The target was methylated-DNA--[protein]-cysteine S-methyltransferase from Gammaproteobacteria.

Target sequence: MDDEFAQQLYAWLAQVPAGHVVTYGQLAALIGRPQGARWVGHRLSRLPPGSGLPWHRVVNASGRSSLPLDKGGSNRQLRLLQREGVVATAGRVSLKRYRWQP

Starting nanobody (VHH), numbered sequentially along the chain: EVQLVESGGGLVQPGGSLTLSCAASGSTSRILMMAWYRQAPGKKRELVAGIFSNGVTIYMDSVKGRFTISRDNAKNSVYLQMNSLRAEDTAVYYCTAVLRIPGRPKLIIYWGQGTLVTVSS

Structure prediction before any mutation:
């Protein structure tokens, strides 16, 4: 069960185009687990480094990074997004402007 | 709509190598991802490696550096090259494919019947 949800999660994540973002809750809804945003976050944190999946295109419901700020992860995510034309203001990405609507 | 046929399983000594193959037929143009899962006796199935239509690959940590997933688009086939095999790699290996079907809200997963890999010291 969890492995099949993970496979769907990875397939949806791989489709998020550059210049766009999605939220953890949006991915949870897409895989058929609309209450599963925390599960999505946990699963994505277990992706191997350098996997090539666009984990950096996933933000929380406020348009912010959920990665630890004191460990530099949030800064790396925002830099990757900026390279793709997704601009954060005070650490927030506009979901109205950048949210992917598949 | 998609049929998956695995081959290449067998008995191998620790440190040995095997190549698993998965041939896909049917409506293969809609495949977003193909992957190998494995299930050892008494264990839950786990994702081993996956390859996406854009060429991105993923691997579970314990196989990274030892296993390589690849795709031959002309043959609609996916391969898992398994090197430096260990007893813990003993399992039934399943090929899977994930498709987006028009008119359906959720992705559809197809499974092969599996091929047994036994690593015996």
């Amino acid at each position: 069960m969890d492995d099949e949800f993970a496979q769907q999660l990875y397939a949806w994540l791989a489709q998020v185009p550059a210049g766009h973002v999605v939220t953890y809750g949006q991915l949870a809804a897409l895989i058929g687990r609309p209450q599963g945003a925390r599960w999505v976050g946990h699963r994505l944190s277990r992706l191997p480094p350098g996997s090539g999946l666009p984990w950096h295109r996933v933000v929380n419901a406020s348009g912010r990074s959920s990665l630890p700020l004191d460990k530099g992860g949030s800064n790396r995510q925002l830099r990757l997004l900026q390279r793709e034309g997704v601009v954060a203001t005070a650490g927030r990405v506009s979901l109205k402007r950048y949210r992917w609507q598949p | 709509e998609v049929q998956l046929v695995e081959s290449g399983g067998g008995l191998v000594q620790p440190g040995g190598s095997l190549t698993l193959s998965c041939a896909a037929s049917g409506s293969t143009s809609r495949i977003l991802m193909m992957a190998w899962y494995r299930q050892a006796p008494g264990k839950k199935r786990e994702l081993v490696a996956g390859i996406f239509s854009n060429g991105v690959t993923i691997y579970m940590d314990s196989v990274k550096g030892r296993f390589t997933i690849s795709r031959d688009n002309a043959k609609n086939s996916v391969y898992l090259q398994m090197n430096s095999l260990r007893a813990e790699d003993t399992a039934v290996y399943y090929c899977t494919a994930v498709l987006r079907i028009p008119g359906r809200p959720k992705l559809i997963i197809y499974w092969g019947q599996g091929t047994l890999v036994t690593v015996s010291s």

All structures and binding outcomes here are predictions from modelled interfaces, and none was measured.

## Variant 1: Ile109 to Arg

Changing Ile109 to Arg in the binder's CDR3 gave a better predicted binder than the starting design. Isoleucine had simply rested against target Glu4. Arginine formed a salt bridge with it and hydrogen-bonded to its backbone and to target Gln7 and Gln8, so a polar side chain seemed to suit this polar patch. The substitution was kept, although the binder gave up hydrogen bonds from Tyr37 and the Leu107 backbone.

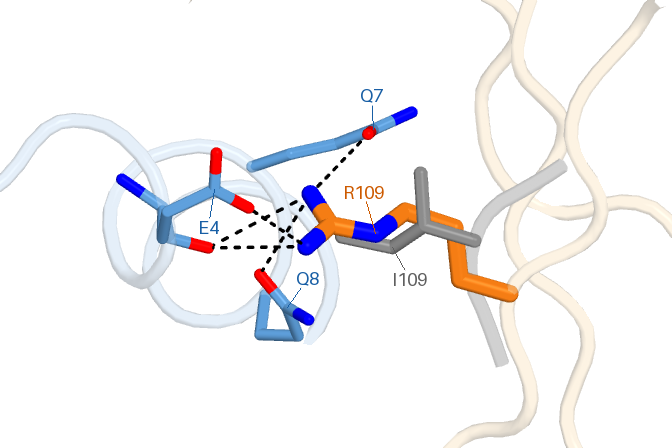
Binder Ile109 (gray) to Arg (orange), with target Glu4, Gln7 and Gln8 in blue. Throughout, dashed lines are the polar contacts of just the one model drawn; a bond that most other predictions lack is treated as absent in the text.

## Variant 2: Pro105 to Leu, Arg109 to Glu

With Pro105 to Leu and Arg109 to Glu, both in CDR3, computed binding went up over variant 1. Proline had only grazed target Trp12, whereas leucine reached target Leu30 and Pro102. Glu109 lost the salt bridge to target Glu4, but still hydrogen-bonded to target Gln7 and Gln8 and now lay against both.

Glutamine amides can partner with either charge, which may be why the reversal was tolerated. The gain could not be assigned to either substitution alone, and both were carried forward.

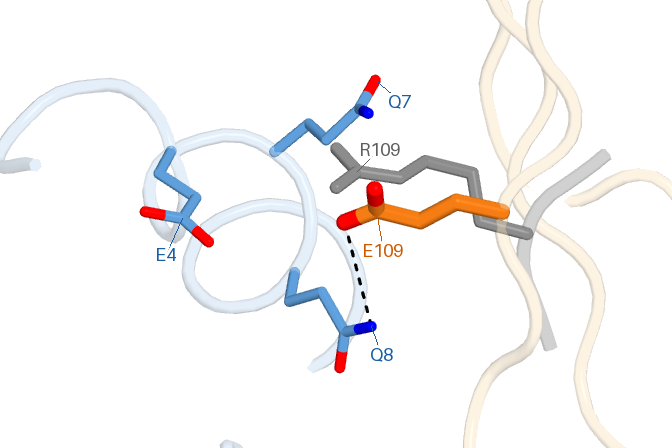
Binder Arg109 to Glu, beside target Glu4, Gln7 and Gln8.

## Variant 3: Val98 to Ile, Arg100 to Phe

The CDR3 pair Val98 to Ile and Arg100 to Phe scored far below the best design so far. Phenylalanine stayed against target Trp12 but could not replace arginine's hydrogen bond to target Gln15. The larger Ile98 added contact with target Gln8, while binder Glu109 lost its hold on target Gln7. Either the missing hydrogen bond or crowding near the glutamines could have contributed.

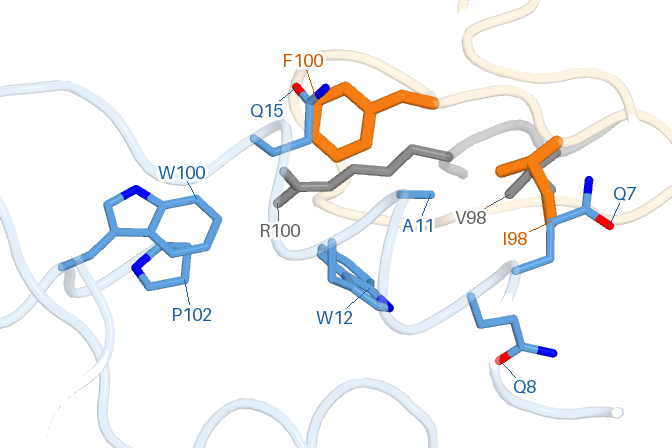
Binder Val98 to Ile and Arg100 to Phe, with target residues including Gln7, Gln8, Trp12 and Gln15.

## Variant 4: Phe52 to Ile

Phe52 to Ile in CDR2 scored above variant 2. The ring had touched target Tyr10, Ala14 and Leu53. Isoleucine kept only the first two, and binder Leu32 gained contact with target Ala11. A smaller hydrophobic side chain may have let the surfaces settle together more comfortably, though the contacts alone did not clearly explain the gain. This became the best design so far.

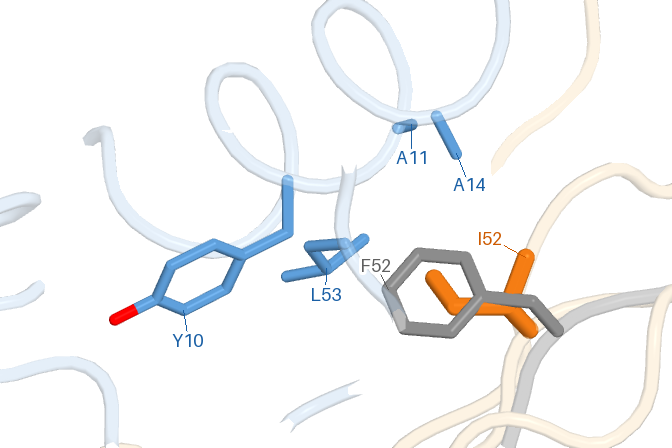
Binder Phe52 to Ile, with target Tyr10, Ala11, Ala14 and Leu53.

## Variant 5: Leu105 to Trp

Taking CDR3's Leu105 to Trp made a poorer predicted binder than the best design so far. Leucine had leaned on target Pro102. Tryptophan spread across the target's Trp12, Trp100, Gln101 and Pro102 and hydrogen-bonded to the backbone of that proline. These richer contacts did not account for the drop, and leucine stayed.

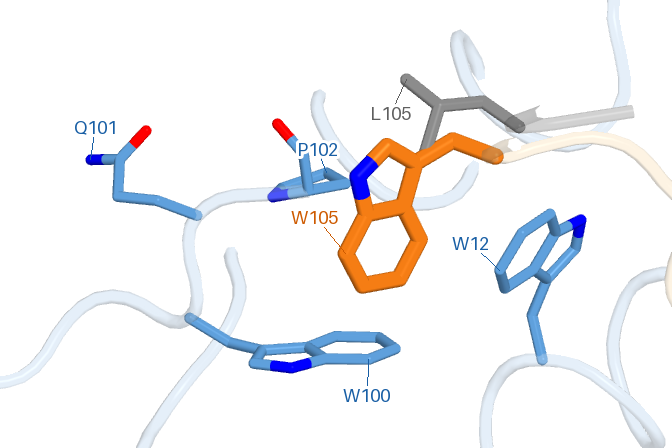
Binder Leu105 to Trp, among target Trp12, Trp100, Gln101 and Pro102.

## Variant 6: Ile58 to Leu, Thr96 to Asp

When Ile58 to Leu in CDR2 was combined with Thr96 to Asp in CDR3, computed binding went down sharply. Both positions kept their target partners: Leu58 lay on Tyr10 and Leu53, and Asp96 hydrogen-bonded to Gln7. However, binder Glu109 lost its contacts with that glutamine. Two carboxylates near one amide may have repelled each other, although the shape change at position 58 could also have mattered.

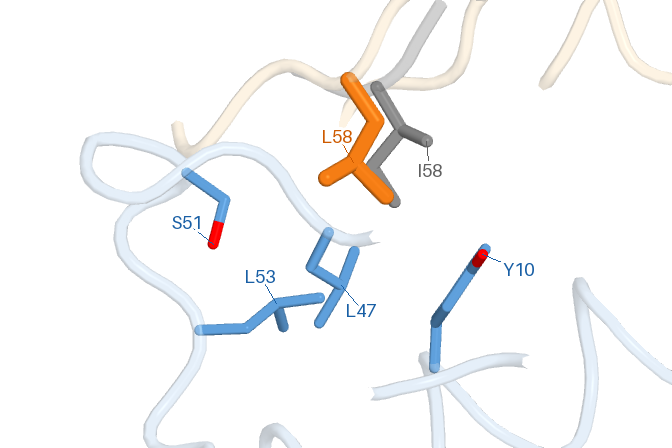
Binder Ile58 to Leu, near target Tyr10, Ser51 and Leu53.

## Variant 7: Arg100 to Ile, Leu107 to Phe

Arg100 to Ile and Leu107 to Phe, both in CDR3, produced a much poorer predicted binder. Ile100 only brushed target Gln15, losing the hydrogen bond there and the contact with target Trp12. Phe107 kept Trp12 but traded target Gln8 for Ala11. The nanobody also shifted, and its Val56 and Ile58 came away from target Leu53, so the disturbance reached CDR2.

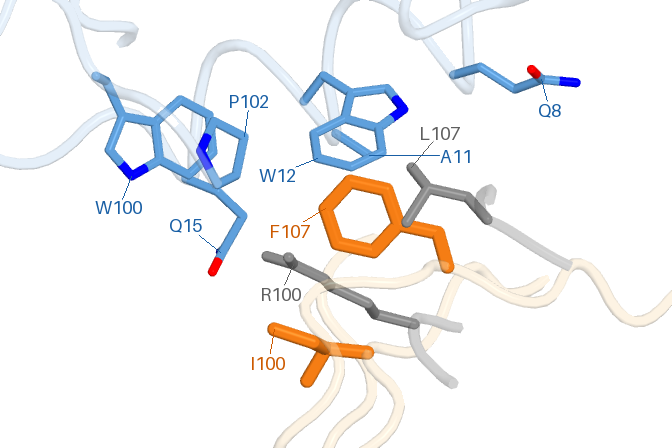
Binder Arg100 to Ile and Leu107 to Phe, with target Gln8, Ala11, Trp12 and Gln15.

## Variant 8: Arg100 to Trp

On its own, Arg100 to Trp scored far below the best design so far. Arginine had lain against target Trp12 and hydrogen-bonded to target Gln15. Tryptophan instead turned up at target Tyr10 and Leu53, the patch previously covered by CDR2. That suggested a rearranged binding mode, with the bulky ring failing to take over arginine's role.

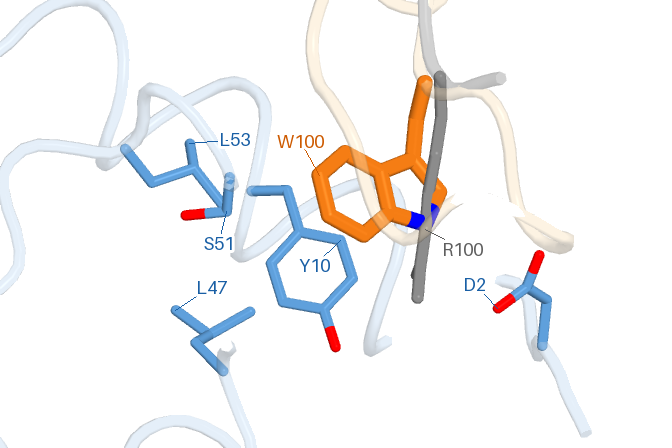
Binder Arg100 to Trp, with the old binder laid onto the new pose near target Tyr10 and Leu53.

## Variant 9: Met33 to Ile, Val56 to Leu

After Met33 to Ile in CDR1 and Val56 to Leu in CDR2, computed binding went down. Methionine had spanned target Gln7, Tyr10 and Ala11, but the shorter, branched isoleucine reached only Gln7. Leu56 added target Ser51 to the existing contacts with Gly52 and Leu53. Lost coverage of the target helix was a plausible cause, though the pair did not isolate it.

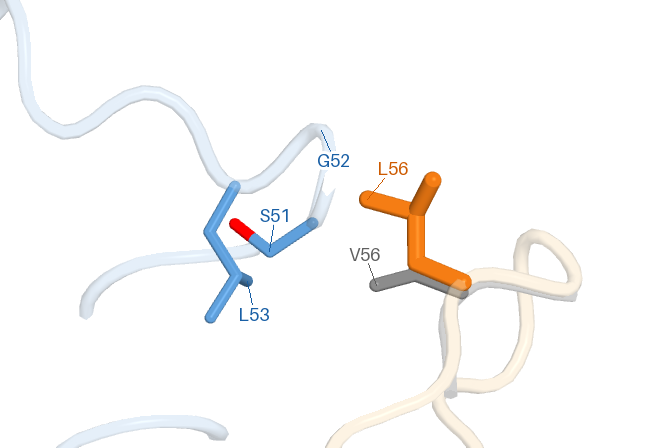
Binder Val56 to Leu, beside target Ser51, Gly52 and Leu53.

## Variant 10: Met33 to Tyr

The single substitution Met33 to Tyr gave a far poorer predicted binder. Like isoleucine, tyrosine kept target Gln7 and lost Tyr10 and Ala11. Binder Tyr37 gained a hydrogen bond to target Gln7, while binder Glu109 no longer rested on target Gln8. Methionine's flexible, unbranched chain probably followed the helix surface in a way that neither a branched chain nor a rigid ring could.

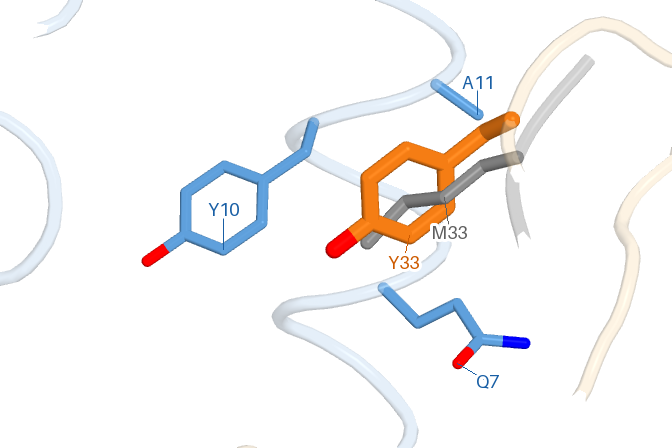
Binder Met33 to Tyr, with target Gln7, Tyr10 and Ala11.

## Variant 11: Thr96 to Asn, Leu105 to Tyr

Together, Thr96 to Asn and Leu105 to Tyr in CDR3 sent computed binding far down. Locally little seemed amiss, as Asn96 kept the hydrogen bond to target Gln7, and Tyr105 touched target Leu30 as well as Pro102. Farther away, binder Tyr37, Leu47 and Val56 lost packing against target Asp3, Tyr10 and Leu53, respectively. Either substitution might have altered how the rest of the nanobody was seated.

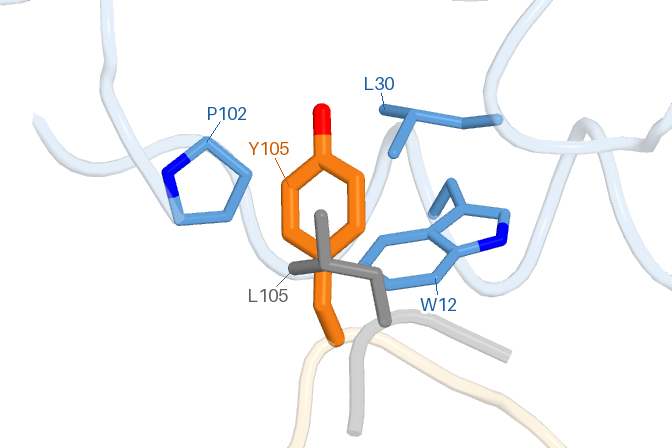
Binder Leu105 to Tyr, near target Trp12, Leu30 and Pro102.

## Variant 12: Leu107 to Ile

Leu107 to Ile in CDR3 scored below the best design so far. Leucine had bridged target Gln8 and Trp12, whereas isoleucine held only Trp12, and binder Glu109 stopped packing against target Gln7. Since the two side chains are hydrophobic isomers, the likely issue was shape, with the branch moved closer to the backbone.

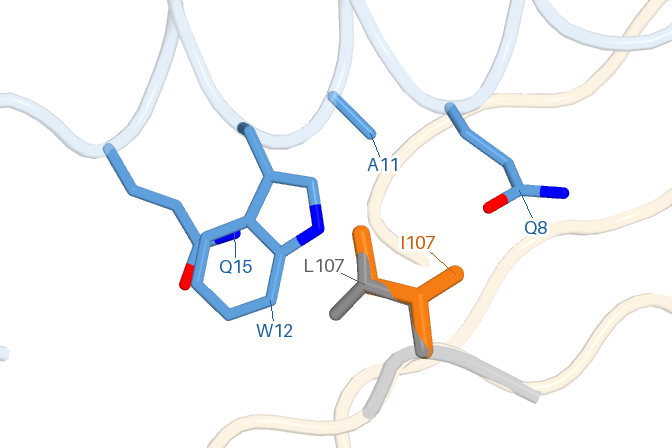
Binder Leu107 to Ile, with target Gln8, Ala11, Trp12 and Gln15.

## Variant 13: Arg100 to Val

With Arg100 to Val, computed binding went down steeply. Valine made no lasting contact with the target, so both the packing on Trp12 and the hydrogen bond to Gln15 disappeared. It was presumably too short to cross the gap that arginine had spanned.

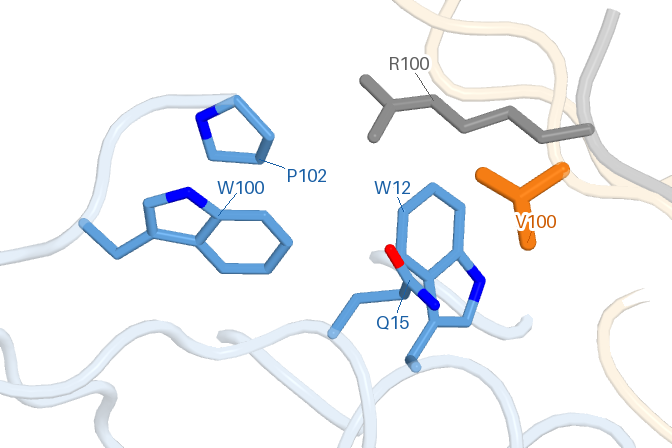
Binder Arg100 to Val, with the target's Trp12, Gln15, Trp100 and Pro102.

## Variant 14: Ile58 to Glu, Leu107 to Gly

Combining Ile58 to Glu in CDR2 with Leu107 to Gly in CDR3 yielded a much poorer predicted binder. The complex could not be modelled reliably, so the new contacts were unknown. Ile58 had covered target Tyr10 and Leu53, and Leu107 had covered target Gln8 and Trp12. Placing a charge at the first site and removing the side chain at the second could each have been costly.

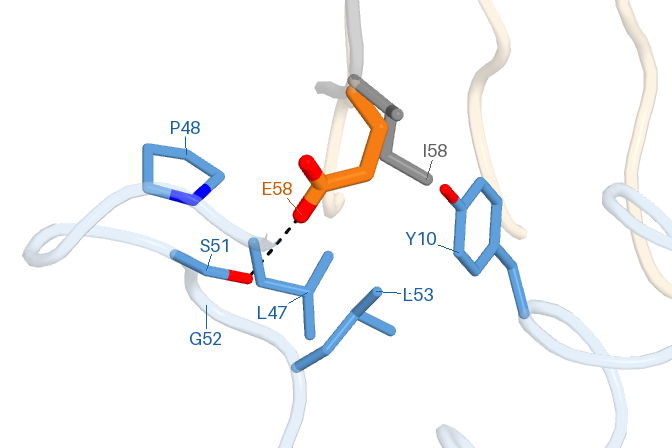
Binder Ile58 to Glu, with target residues including Tyr10, Pro48 and Leu53.

## Variant 15: Val98 to Gln

Val98 to Gln in CDR3 scored far below the best design so far. Valine had sat against target Gln7, which binder Thr96 and Glu109 also engaged. No dependable placement emerged for the variant, so it was only an inference that a longer, polar side chain disrupted this closely surrounded spot.

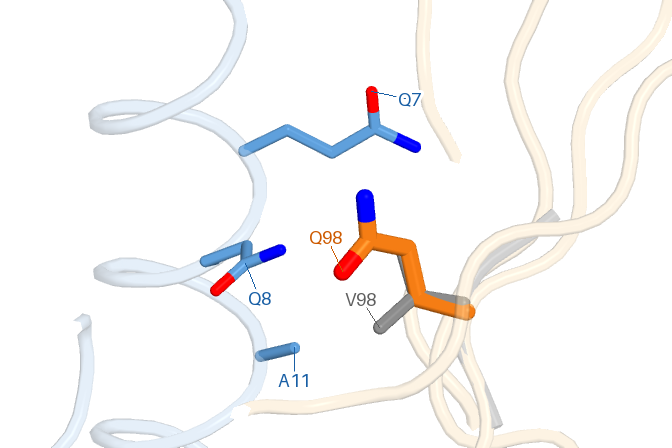
Binder Val98 to Gln, with target Gln7, Gln8 and Ala11.

## Variant 16: Leu32 to Asp, Leu107 to Phe

Leu32 to Asp in CDR1, paired with Leu107 to Phe in CDR3, made a poorer predicted binder. Aspartate exchanged leucine's packing on target Ala11 and Gln15 for a hydrogen bond to Gln15. Phe107 kept target Gln8 and Trp12 and added Ala11, while binder Glu109 lost packing on target Gln7. The new hydrogen bond may not have repaid the lost nonpolar contact, but the two effects could not be separated.

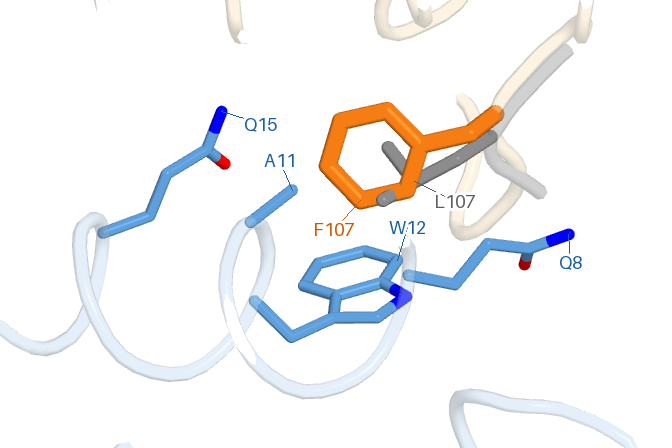
Binder Leu107 to Phe, beside target Gln8, Ala11, Trp12 and Gln15.

## Variant 17: Arg100 to Phe

When Arg100 to Phe was made alone, computed binding went down by a wide margin. The ring still met target Trp12 but offered no hydrogen bond to target Gln15, suggesting that packing was only part of arginine's contribution. This substitution could therefore have accounted for the large drop in variant 3, leaving the effect of Val98 to Ile unresolved.

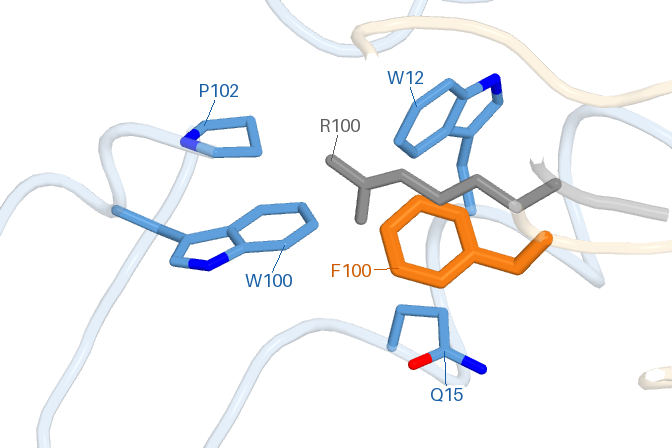
Binder Arg100 to Phe, with the target's Trp12, Gln15, Trp100 and Pro102.

## Variant 18: Ile58 to Asn, Leu105 to Pro

Ile58 to Asn in CDR2, with Leu105 to Pro restoring the starting residue in CDR3, scored far below the best design so far. The modelled arrangement was too uncertain to assign contacts. Asparagine may have been a poor match for target Tyr10 and Leu53, where isoleucine had sat, and proline may have forfeited leucine's reach to target Pro102.

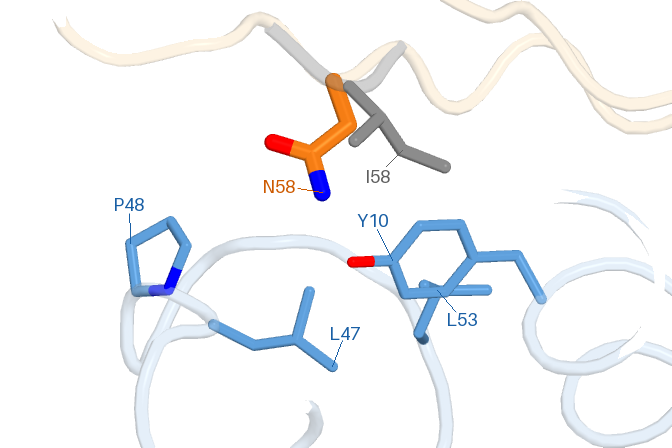
Binder Ile58 to Asn, with the variant laid onto the earlier design's pose near target Tyr10, Pro48 and Leu53.

## Variant 19: Val98 to Tyr

Changing Val98 to Tyr in CDR3 left a far poorer predicted binder. As with glutamine at this position, the nanobody could not be placed with confidence. The large ring probably did not fit the space that valine had occupied beside target Gln7.

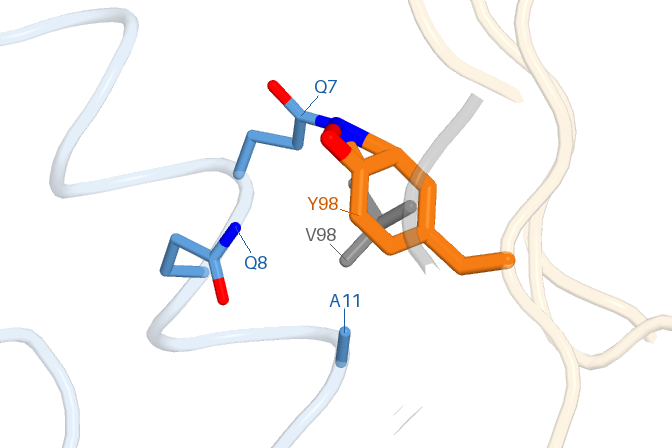
Binder Val98 to Tyr, with target Gln7, Gln8 and Ala11.

## The overall best design

Variant 4 was the best of the series and a far better predicted binder than the start, with a confidently modelled interface. Its net substitutions were Phe52 to Ile, Pro105 to Leu and Ile109 to Glu.

Final sequence: EVQLVESGGGLVQPGGSLTLSCAASGSTSRILMMAWYRQAPGKKRELVAGIISNGVTIYMDSVKGRFTISRDNAKNSVYLQMNSLRAEDTAVYYCTAVLRIPGRLKLIEYWGQGTLVTVSS

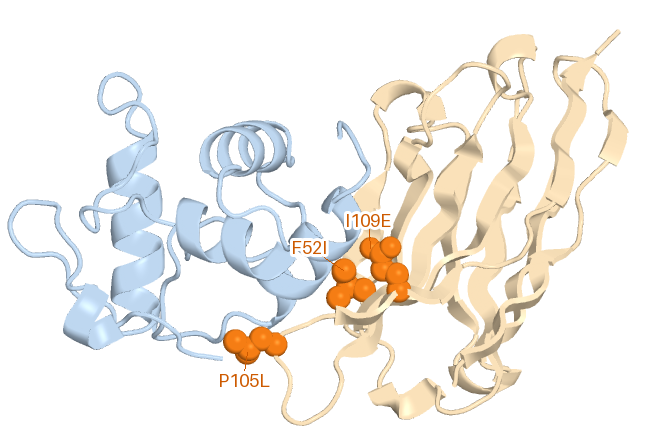
The whole final complex, with the target pale blue, the binder pale orange and the side chains that differ from the start as orange spheres.

## What the predictions favored

The favored binder covered the target's helical face from Gln7 to Gln15, with hydrogen bonds at both ends. At one end, binder Thr96 and Glu109 engaged target Gln7, and Glu109 also reached Gln8. Arg and Glu at position 109 each appeared in an improved design, suggesting that hydrogen bonding mattered more than the sign of the charge. At the other end, binder Arg100 supplied both a long chain against target Trp12 and a polar tip for Gln15. Every variant that replaced it scored far lower.

Elsewhere, the predictions favored nonpolar side chains of modest size and particular shape. On the binder, these were a small Val98 at target Gln7, a flexible Met33 across target Gln7, Tyr10 and Ala11, and Leu107 between target Gln8 and Trp12. Ile was preferred to Phe at position 52, and Leu to Trp at 105. Binder Val56 and Ile58 covered the patch around target Leu53, and Leu32 met target Ala11 and Gln15, though these three were only changed in pairs. Framework Tyr37 and Leu47 held target Asp3 and were never varied.

The predictions argued against aromatic or short nonpolar residues at binder position 100, longer or bulkier ones at 98, and a ring at 33. Less directly, they also disfavored polar residues at 58 and Asp or Asn at 96. Extra bulk often added contacts without improving computed binding, so the side chains to prefer were those that fitted their own site while preserving the hydrogen bonds to the target's Gln7, Gln8 and Gln15.